Substitutions in a nanobody modelled against TusB

The target was the sulfurtransferase complex subunit TusB from an unclassified Oleiphilus.

Target sequence: MSTLHSINLPPSSKSDWETLINGLNDTDDVILIEDACYATTDLSLVNRILERIPHIYTLESDTLSRGLEPPLNKQVILCNYEMFVQLSCEHTKVISWTR

Starting nanobody, numbered sequentially like the target: QVQLQESGGGLVQAGGSLRLSCAASGTISSIKSMGWYRQAPGKQREWVAGIFRFGQTDYADFVKGRFTISRDNAKNTVFLQMNSLKPEDTAVYYCNRDWTANGKPPGPWGKGTQVTVSS

All structures were computed, and every effect on binding was a prediction drawn from the modelled interface, not a measurement.

Round 1. A101V and N102D, both in CDR3, loosened the binder's predicted hold on the target relative to the parent (the best design so far, here the starting nanobody). Binder A101 had formed a backbone hydrogen bond to target Q75, while N102 had no consistent partner. The variant could not be placed reliably on the target, so the added bulk and the added negative charge could not be assessed separately. Both were discarded.

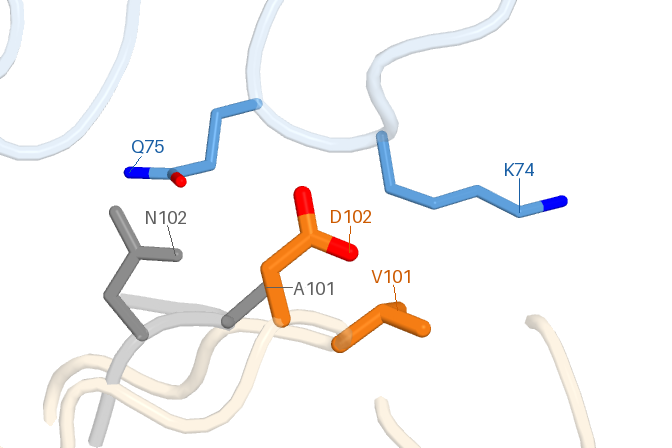
A101V and N102D near target K74 and Q75, with old side chains in gray, new ones in orange and target residues in blue. The close-ups each come from a single predicted structure, whose polar contacts are dashed; the text follows the consensus of the predictions, so the two can differ.

Round 2. With D58A in CDR2 and T100R in CDR3, the predicted interface was better than the parent's. Binder T100 had only grazed target Q75. The longer arginine donated a hydrogen bond to the backbone of target L50, a helix residue, and lay against target P54 and Q75. Alanine at 58 gave up a salt bridge to target K74. In CDR1, S33 gained a hydrogen bond and packing with target H55, and K32 moved a backbone-directed hydrogen bond from target T27 to D26. The arginine's reach was a plausible source of the gain, although neither substitution was tested alone. Both were carried forward.

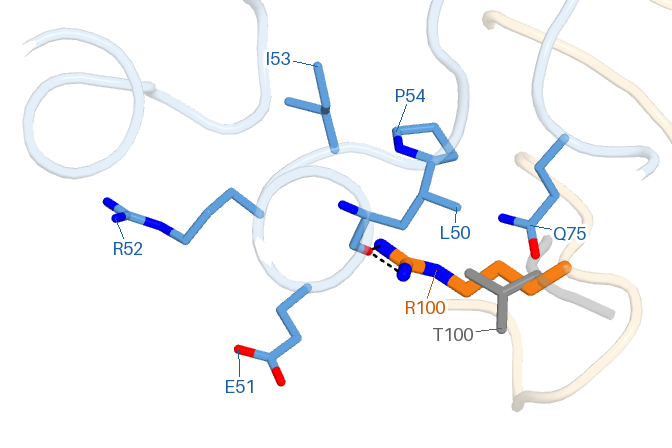
T100R beside target L50, P54 and Q75.

Round 3. With R53Y and F54H in CDR2, the binder was predicted to underperform the parent by a wide margin. Binder R53 had formed a salt bridge with target E90, and F54 had rested on Q86, L87 and E90 of the same helix. No dependable binding mode emerged for the variant. Removing a positive charge while making the neighbouring ring smaller and more polar may have weakened both ways of gripping this helix. The parent was retained.

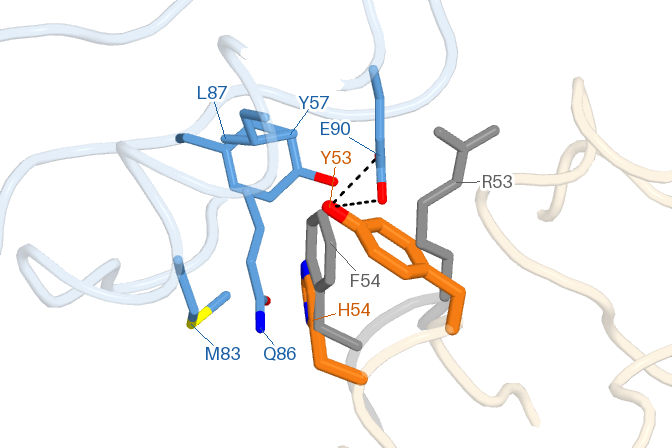
R53Y and F54H with target Y57, M83, Q86, L87 and E90.

Round 4. The computed binding call for Q56N in CDR2 and A101V in CDR3 was a gain. Binder Q56 had leaned on target M83, whereas the shorter asparagine only brushed target I77 and M83. Valine kept the backbone hydrogen bond from position 101 to target Q75. These contacts did not explain the improvement. Valine's acceptance here made N102D the likelier cause of the round 1 loss, though the backgrounds differed. Q56N and A101V both entered the parent.

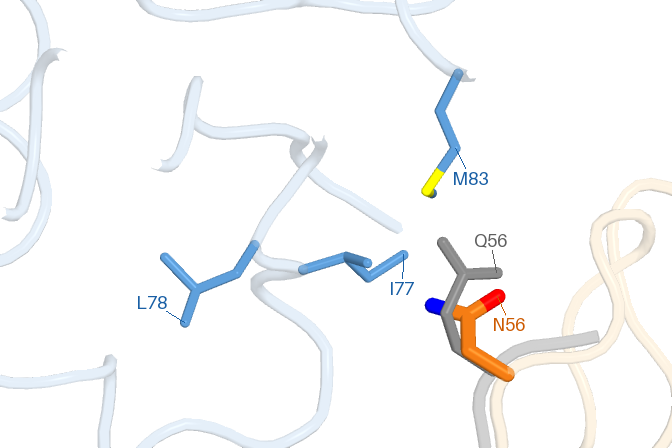
Q56N next to target I77, L78 and M83.

Round 5. F52M in CDR2 and D98F in CDR3 left the predicted hold on the target much looser. In the parent, binder F52 lay against target H55 and I77, and D98 against target P54. The variant's position on the target was uncertain. One substitution exchanged a rigid ring for a flexible chain and the other put a bulky ring in place of a small acid, but this round could not apportion the loss. The pair was dropped.

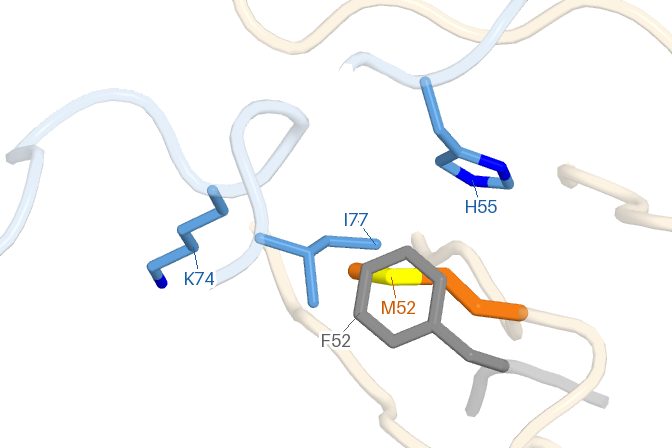
F52M near target H55, K74 and I77.

Round 6. The interface computed for P105G, in CDR3, improved on the parent's. Neither proline nor glycine made lasting contact with the target, so the effect was presumably indirect. Proline restricts the backbone and glycine frees it, which may have let the loop settle more favorably around its contacting residues. P105G was kept.

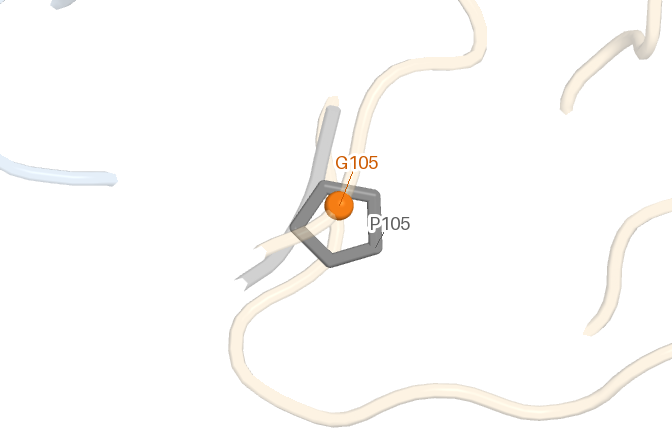
P105G, with no target residue close enough to be drawn.

Round 7. With R100L in place, the binder fell far short of the parent in predicted binding. Leucine still lay against target P54 and Q75, but the hydrogen bond to the backbone of target L50 was gone. A hydrocarbon side chain has nothing to donate to a backbone carbonyl and carries no charge. Because the packing partners were unchanged, the loss pointed to the arginine's charged, hydrogen-bonding tip. R100 was retained.

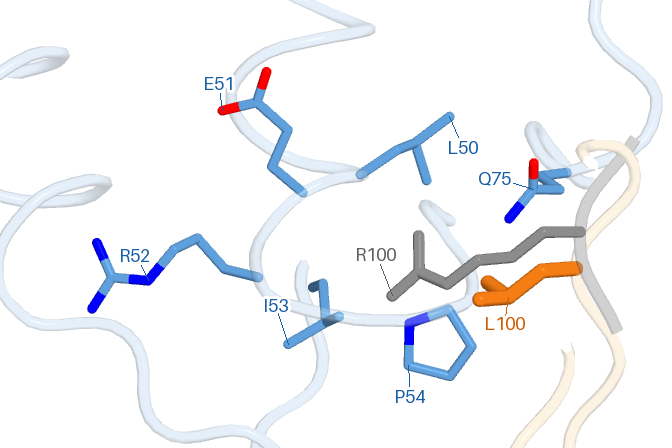
R100L beside target L50, P54 and Q75.

Round 8. The binding prediction for R100V was a large loss. The short, branched valine lost both the hydrogen bond to target L50 and the contact with target P54, and scarcely reached target Q75. Its binder neighbour V101 also stopped packing against that glutamine. Together with the leucine result, this suggested that position 100 needed both length and a donor at its end. The parent was unchanged.

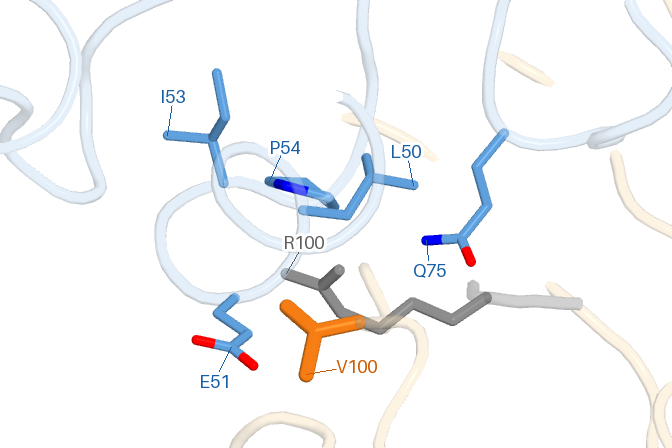
R100V with target L50, P54 and Q75, the old binder laid onto the new pose.

Round 9. R53G, in CDR2, weakened the modelled hold on the target. Glycine removed the salt bridge to target E90 and offered no contact in its place, and binder R100 also drew away from target P54. As a single substitution, it supported a contribution from the arginine, most likely through charge pairing, although greater backbone flexibility could also have mattered. It was not adopted.

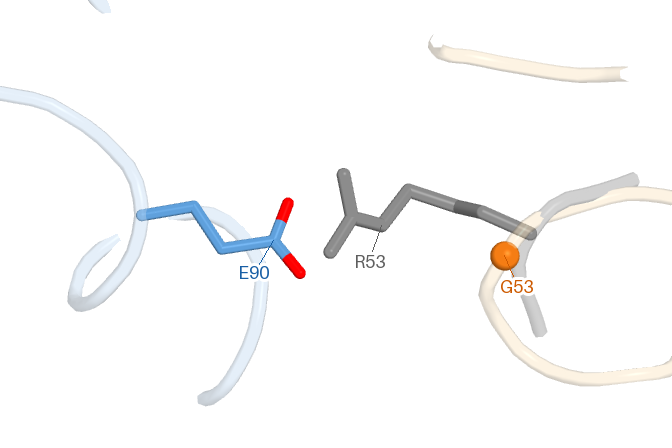
R53G opposite target E90.

Round 10. For K32D in CDR1 and A58L in CDR2, the predicted interface was far worse than the parent's. Binder K32 had donated hydrogen bonds to the backbones of target D26 and D28, formed a salt bridge with target D29, and rested against target T27 and P54. Binder A58 had touched target K74. The variant could not be docked with confidence. An aspartate facing three target aspartates would be expected to repel them and could not donate the lysine's hydrogen bonds, though the larger leucine may have added to the loss. Neither was kept.

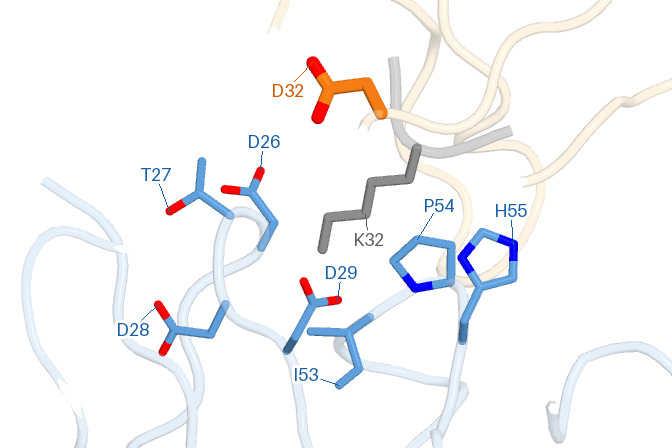
K32D with target D26, T27, D28, D29 and P54.

Round 11. With D98K in CDR3, the binder was computed to perform far below the parent. The aspartate's only target partner had been P54, and the lysine variant yielded no reliable arrangement of the complex. That one contact hardly explained so large an effect. Since D98F had also been part of a large loss, the site may have lacked room for a bigger residue, or the aspartate may have helped shape CDR3. D98 stayed.

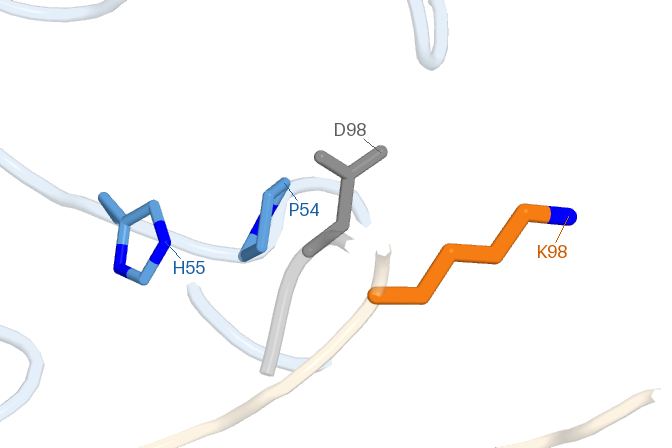
D98K near target P54 and H55, the variant laid onto the parent's pose.

Round 12. The computed call for N56L in CDR2 and W99R in CDR3 was a heavy loss. Binder N56 had made only glancing contact with target I77, but W99 had spread across target H55, K74 and Q75. The variant's placement was unresolved. Losing the broad indole surface and bringing a positive charge near target K74 seemed the likelier cause, although N56L could not be excluded. Both were discarded.

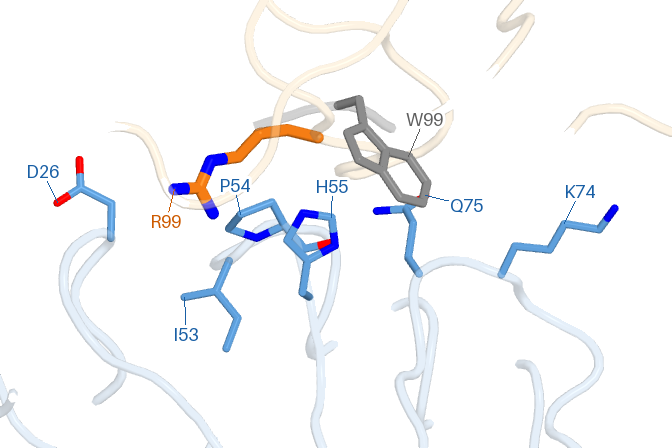
W99R with target H55, K74 and Q75, the variant laid onto the parent's pose.

Round 13. F52D and F54D, both in CDR2, greatly loosened the predicted hold. Binder F52 had covered target H55 and I77, and F54 had covered target Y57, M83, Q86 and L87. No trustworthy complex was obtained with the aspartates. Small charged side chains are costly to bury and would cover little of this largely hydrophobic surface, which probably accounted for the joint effect. The parent was retained.

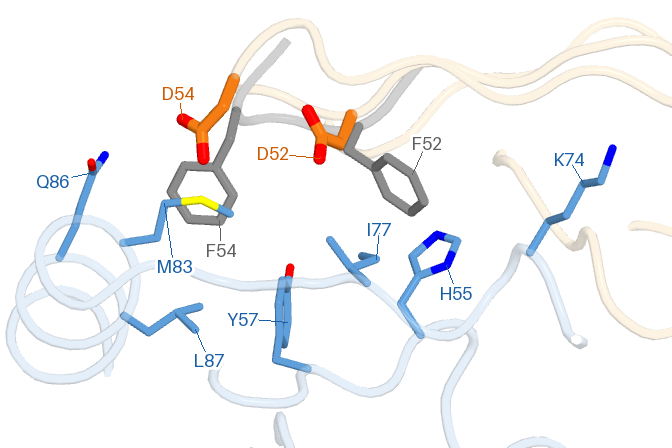
F52D and F54D with target H55, Y57, I77, M83 and L87, the variant laid onto the parent's pose.

Round 14. The modelled interface for F54Y in CDR2 with R100M in CDR3 was worse than the parent's. Tyrosine stayed on target M83, Q86 and L87, lost target Y57, and gained packing and a hydrogen bond with target E90. Methionine kept contact with target Q75 but lost target P54 and the hydrogen bond to the L50 backbone. Methionine is long but lacks a donor, so the result fitted the earlier losses at position 100. The pair was not carried forward.

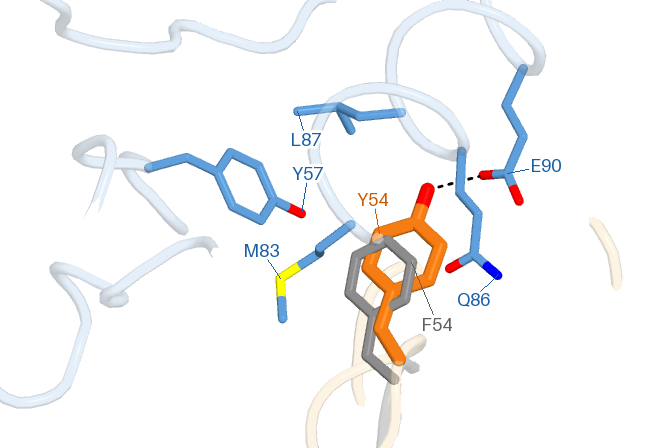
F54Y, from the double variant, with target Y57, M83, Q86, L87 and E90.

Round 15. With F54Y alone, the binder roughly matched the parent in predicted binding. The ring kept its contacts with target Y57, M83, Q86 and L87, and again added packing and a hydrogen bond with target E90. That bond brought no clear benefit, perhaps because it only replaced bonds to water. The result implicated R100M in the round 14 loss. F54 remained in the parent.

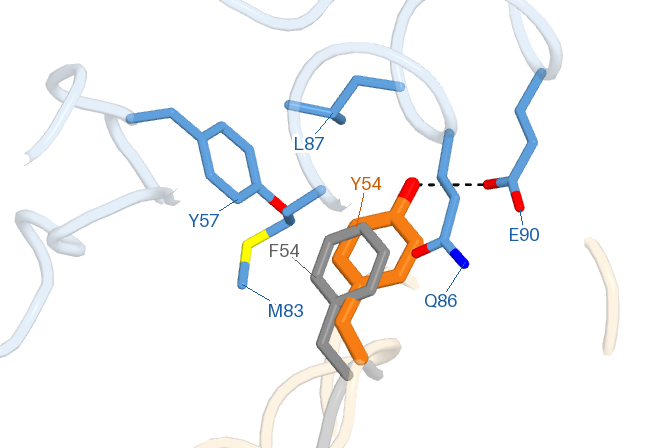
F54Y alone with target Y57, M83, Q86, L87 and E90.

Round 16. The predicted effect of R100F and V101H, adjacent in CDR3, was a large loss. Binder R100 had engaged target L50, P54 and Q75, while V101 had both packed against target Q75 and bonded to it through the backbone. The variant had no well-defined position on the target. Phenylalanine, like the other nonpolar residues tried at 100, could not supply the hydrogen bond to L50, and the histidine's share was unknown. Both were dropped.

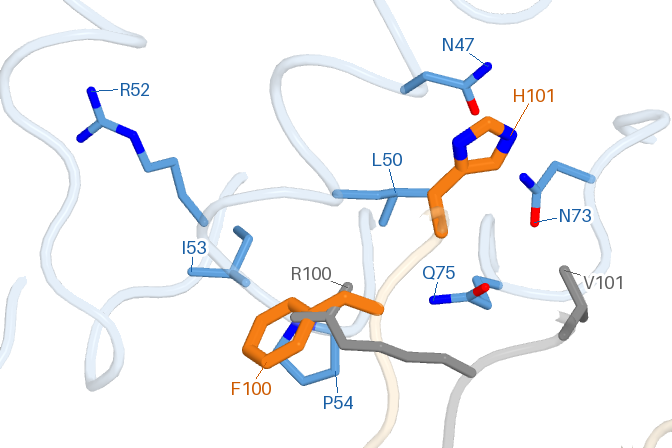
R100F and V101H with target L50, P54, N73 and Q75, the variant laid onto the parent's pose.

Round 17. F52M in CDR2 and R100K in CDR3 tightened the predicted hold on the target. Methionine preserved the phenylalanine's contacts with target H55 and I77 and also reached target Y57, possibly because a flexible chain could follow the surface more closely. Lysine kept the hydrogen bond to the backbone of target L50 and the contact with target Q75, though it lost P54. Binder N56 now rested against target M83. The gain could not be assigned to either substitution, but methionine's acceptance pointed to D98F as the main problem in round 5. Both were carried forward.

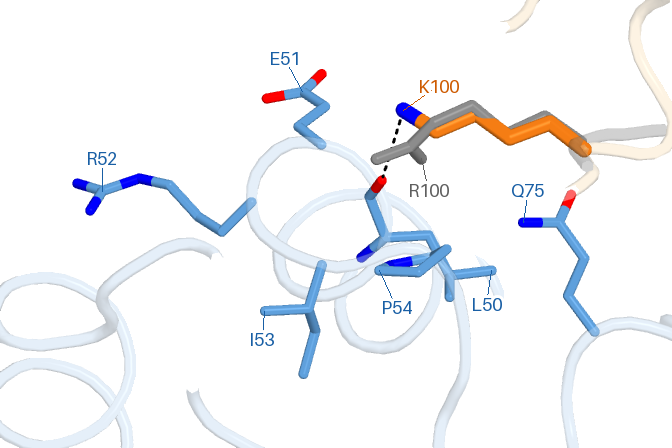
R100K beside target L50, P54 and Q75.

Round 18. With K32L in CDR1 and R53M in CDR2, the predicted interface was poorer than the parent's. Binder K32 had bonded to target D26, D28 and D29, and R53 had formed salt bridges with target D29 and E90. All of these interactions disappeared, leaving the leucine against target E90 and the methionine against target Q86. Binder F54 shifted from target Y57 and L87 toward E82, and S33 lost its packing with target H55. The two positive charges thus appeared to help position the binder on the acidic surface. Both original residues were retained.

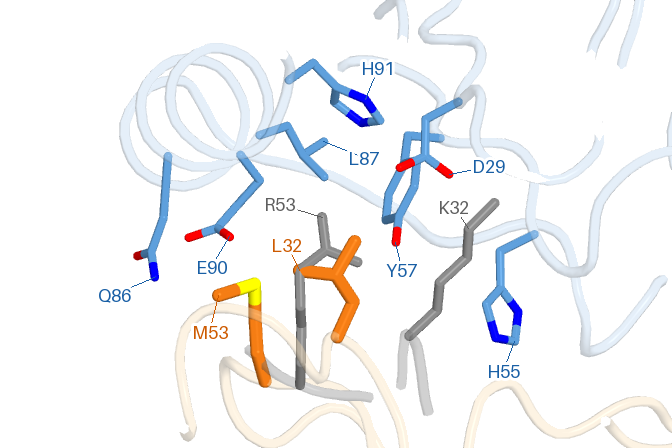
K32L and R53M with target D29, H55, Q86 and E90.

Round 19. With S33N in CDR1, the binder was predicted to underperform the parent. Asparagine still touched target H55 but lacked the serine's hydrogen bond to it. Binder K32 also lost its hydrogen bonds to the backbones of target D26 and D28 and its contact with T27. New hydrogen bonds from binder R53 to target Y57 and from the W99 backbone to target H55 did not compensate. The larger side chain may have displaced the neighbouring lysine. S33 was kept.

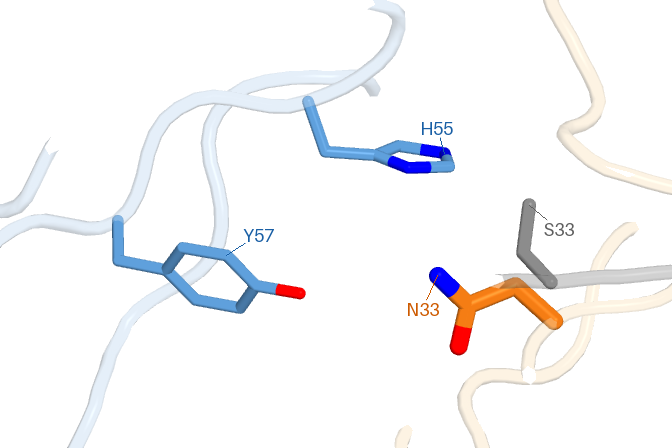
S33N next to target H55 and Y57.

The best design overall came from round 17 and differed from the start by F52M, Q56N, D58A, T100K, A101V and P105G. Its interface was modelled with confidence, and its predicted binding was far better than that of the starting nanobody.

Final sequence: QVQLQESGGGLVQAGGSLRLSCAASGTISSIKSMGWYRQAPGKQREWVAGIMRFGNTAYADFVKGRFTISRDNAKNTVFLQMNSLKPEDTAVYYCNRDWKVNGKGPGPWGKGTQVTVSS

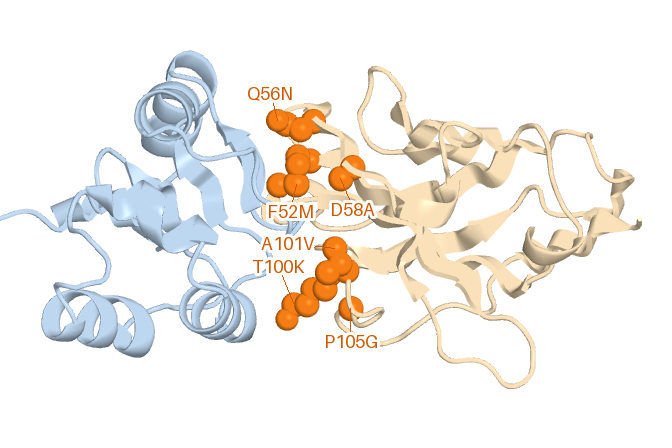
The whole final complex, with the target in pale blue, the binder in pale orange and the side chains that differ from the start as orange spheres.

The predictions favored positive charge facing the target's acidic residues, with binder K32 at D26, D28 and D29, and binder R53 between D29 and E90. Beside them, a small serine at 33 suited target H55. At position 100 they favored a long, basic donor, lysine or arginine, able to reach the backbone of target L50. Hydrophobic cover came from methionine or phenylalanine at 52, over target H55 and I77, and from phenylalanine or tyrosine at 54, over target Y57, M83 and L87. In CDR3, binder W99 spanned target H55, K74 and Q75, V101 held Q75, and the predictions preferred aspartate at 98 and glycine at 105. Target K74 was met by binder W47, the Y59 backbone and a salt bridge from D61, none of which was varied.

The clearest changes to avoid, as predicted from single substitutions, were nonpolar residues at 100, glycine at 53, asparagine at 33 and lysine at 98. Paired substitutions also argued, less directly, against removing or reversing the charge at 32, placing acids at 52 and 54, putting a bulky ring at 98 and replacing W99 with arginine.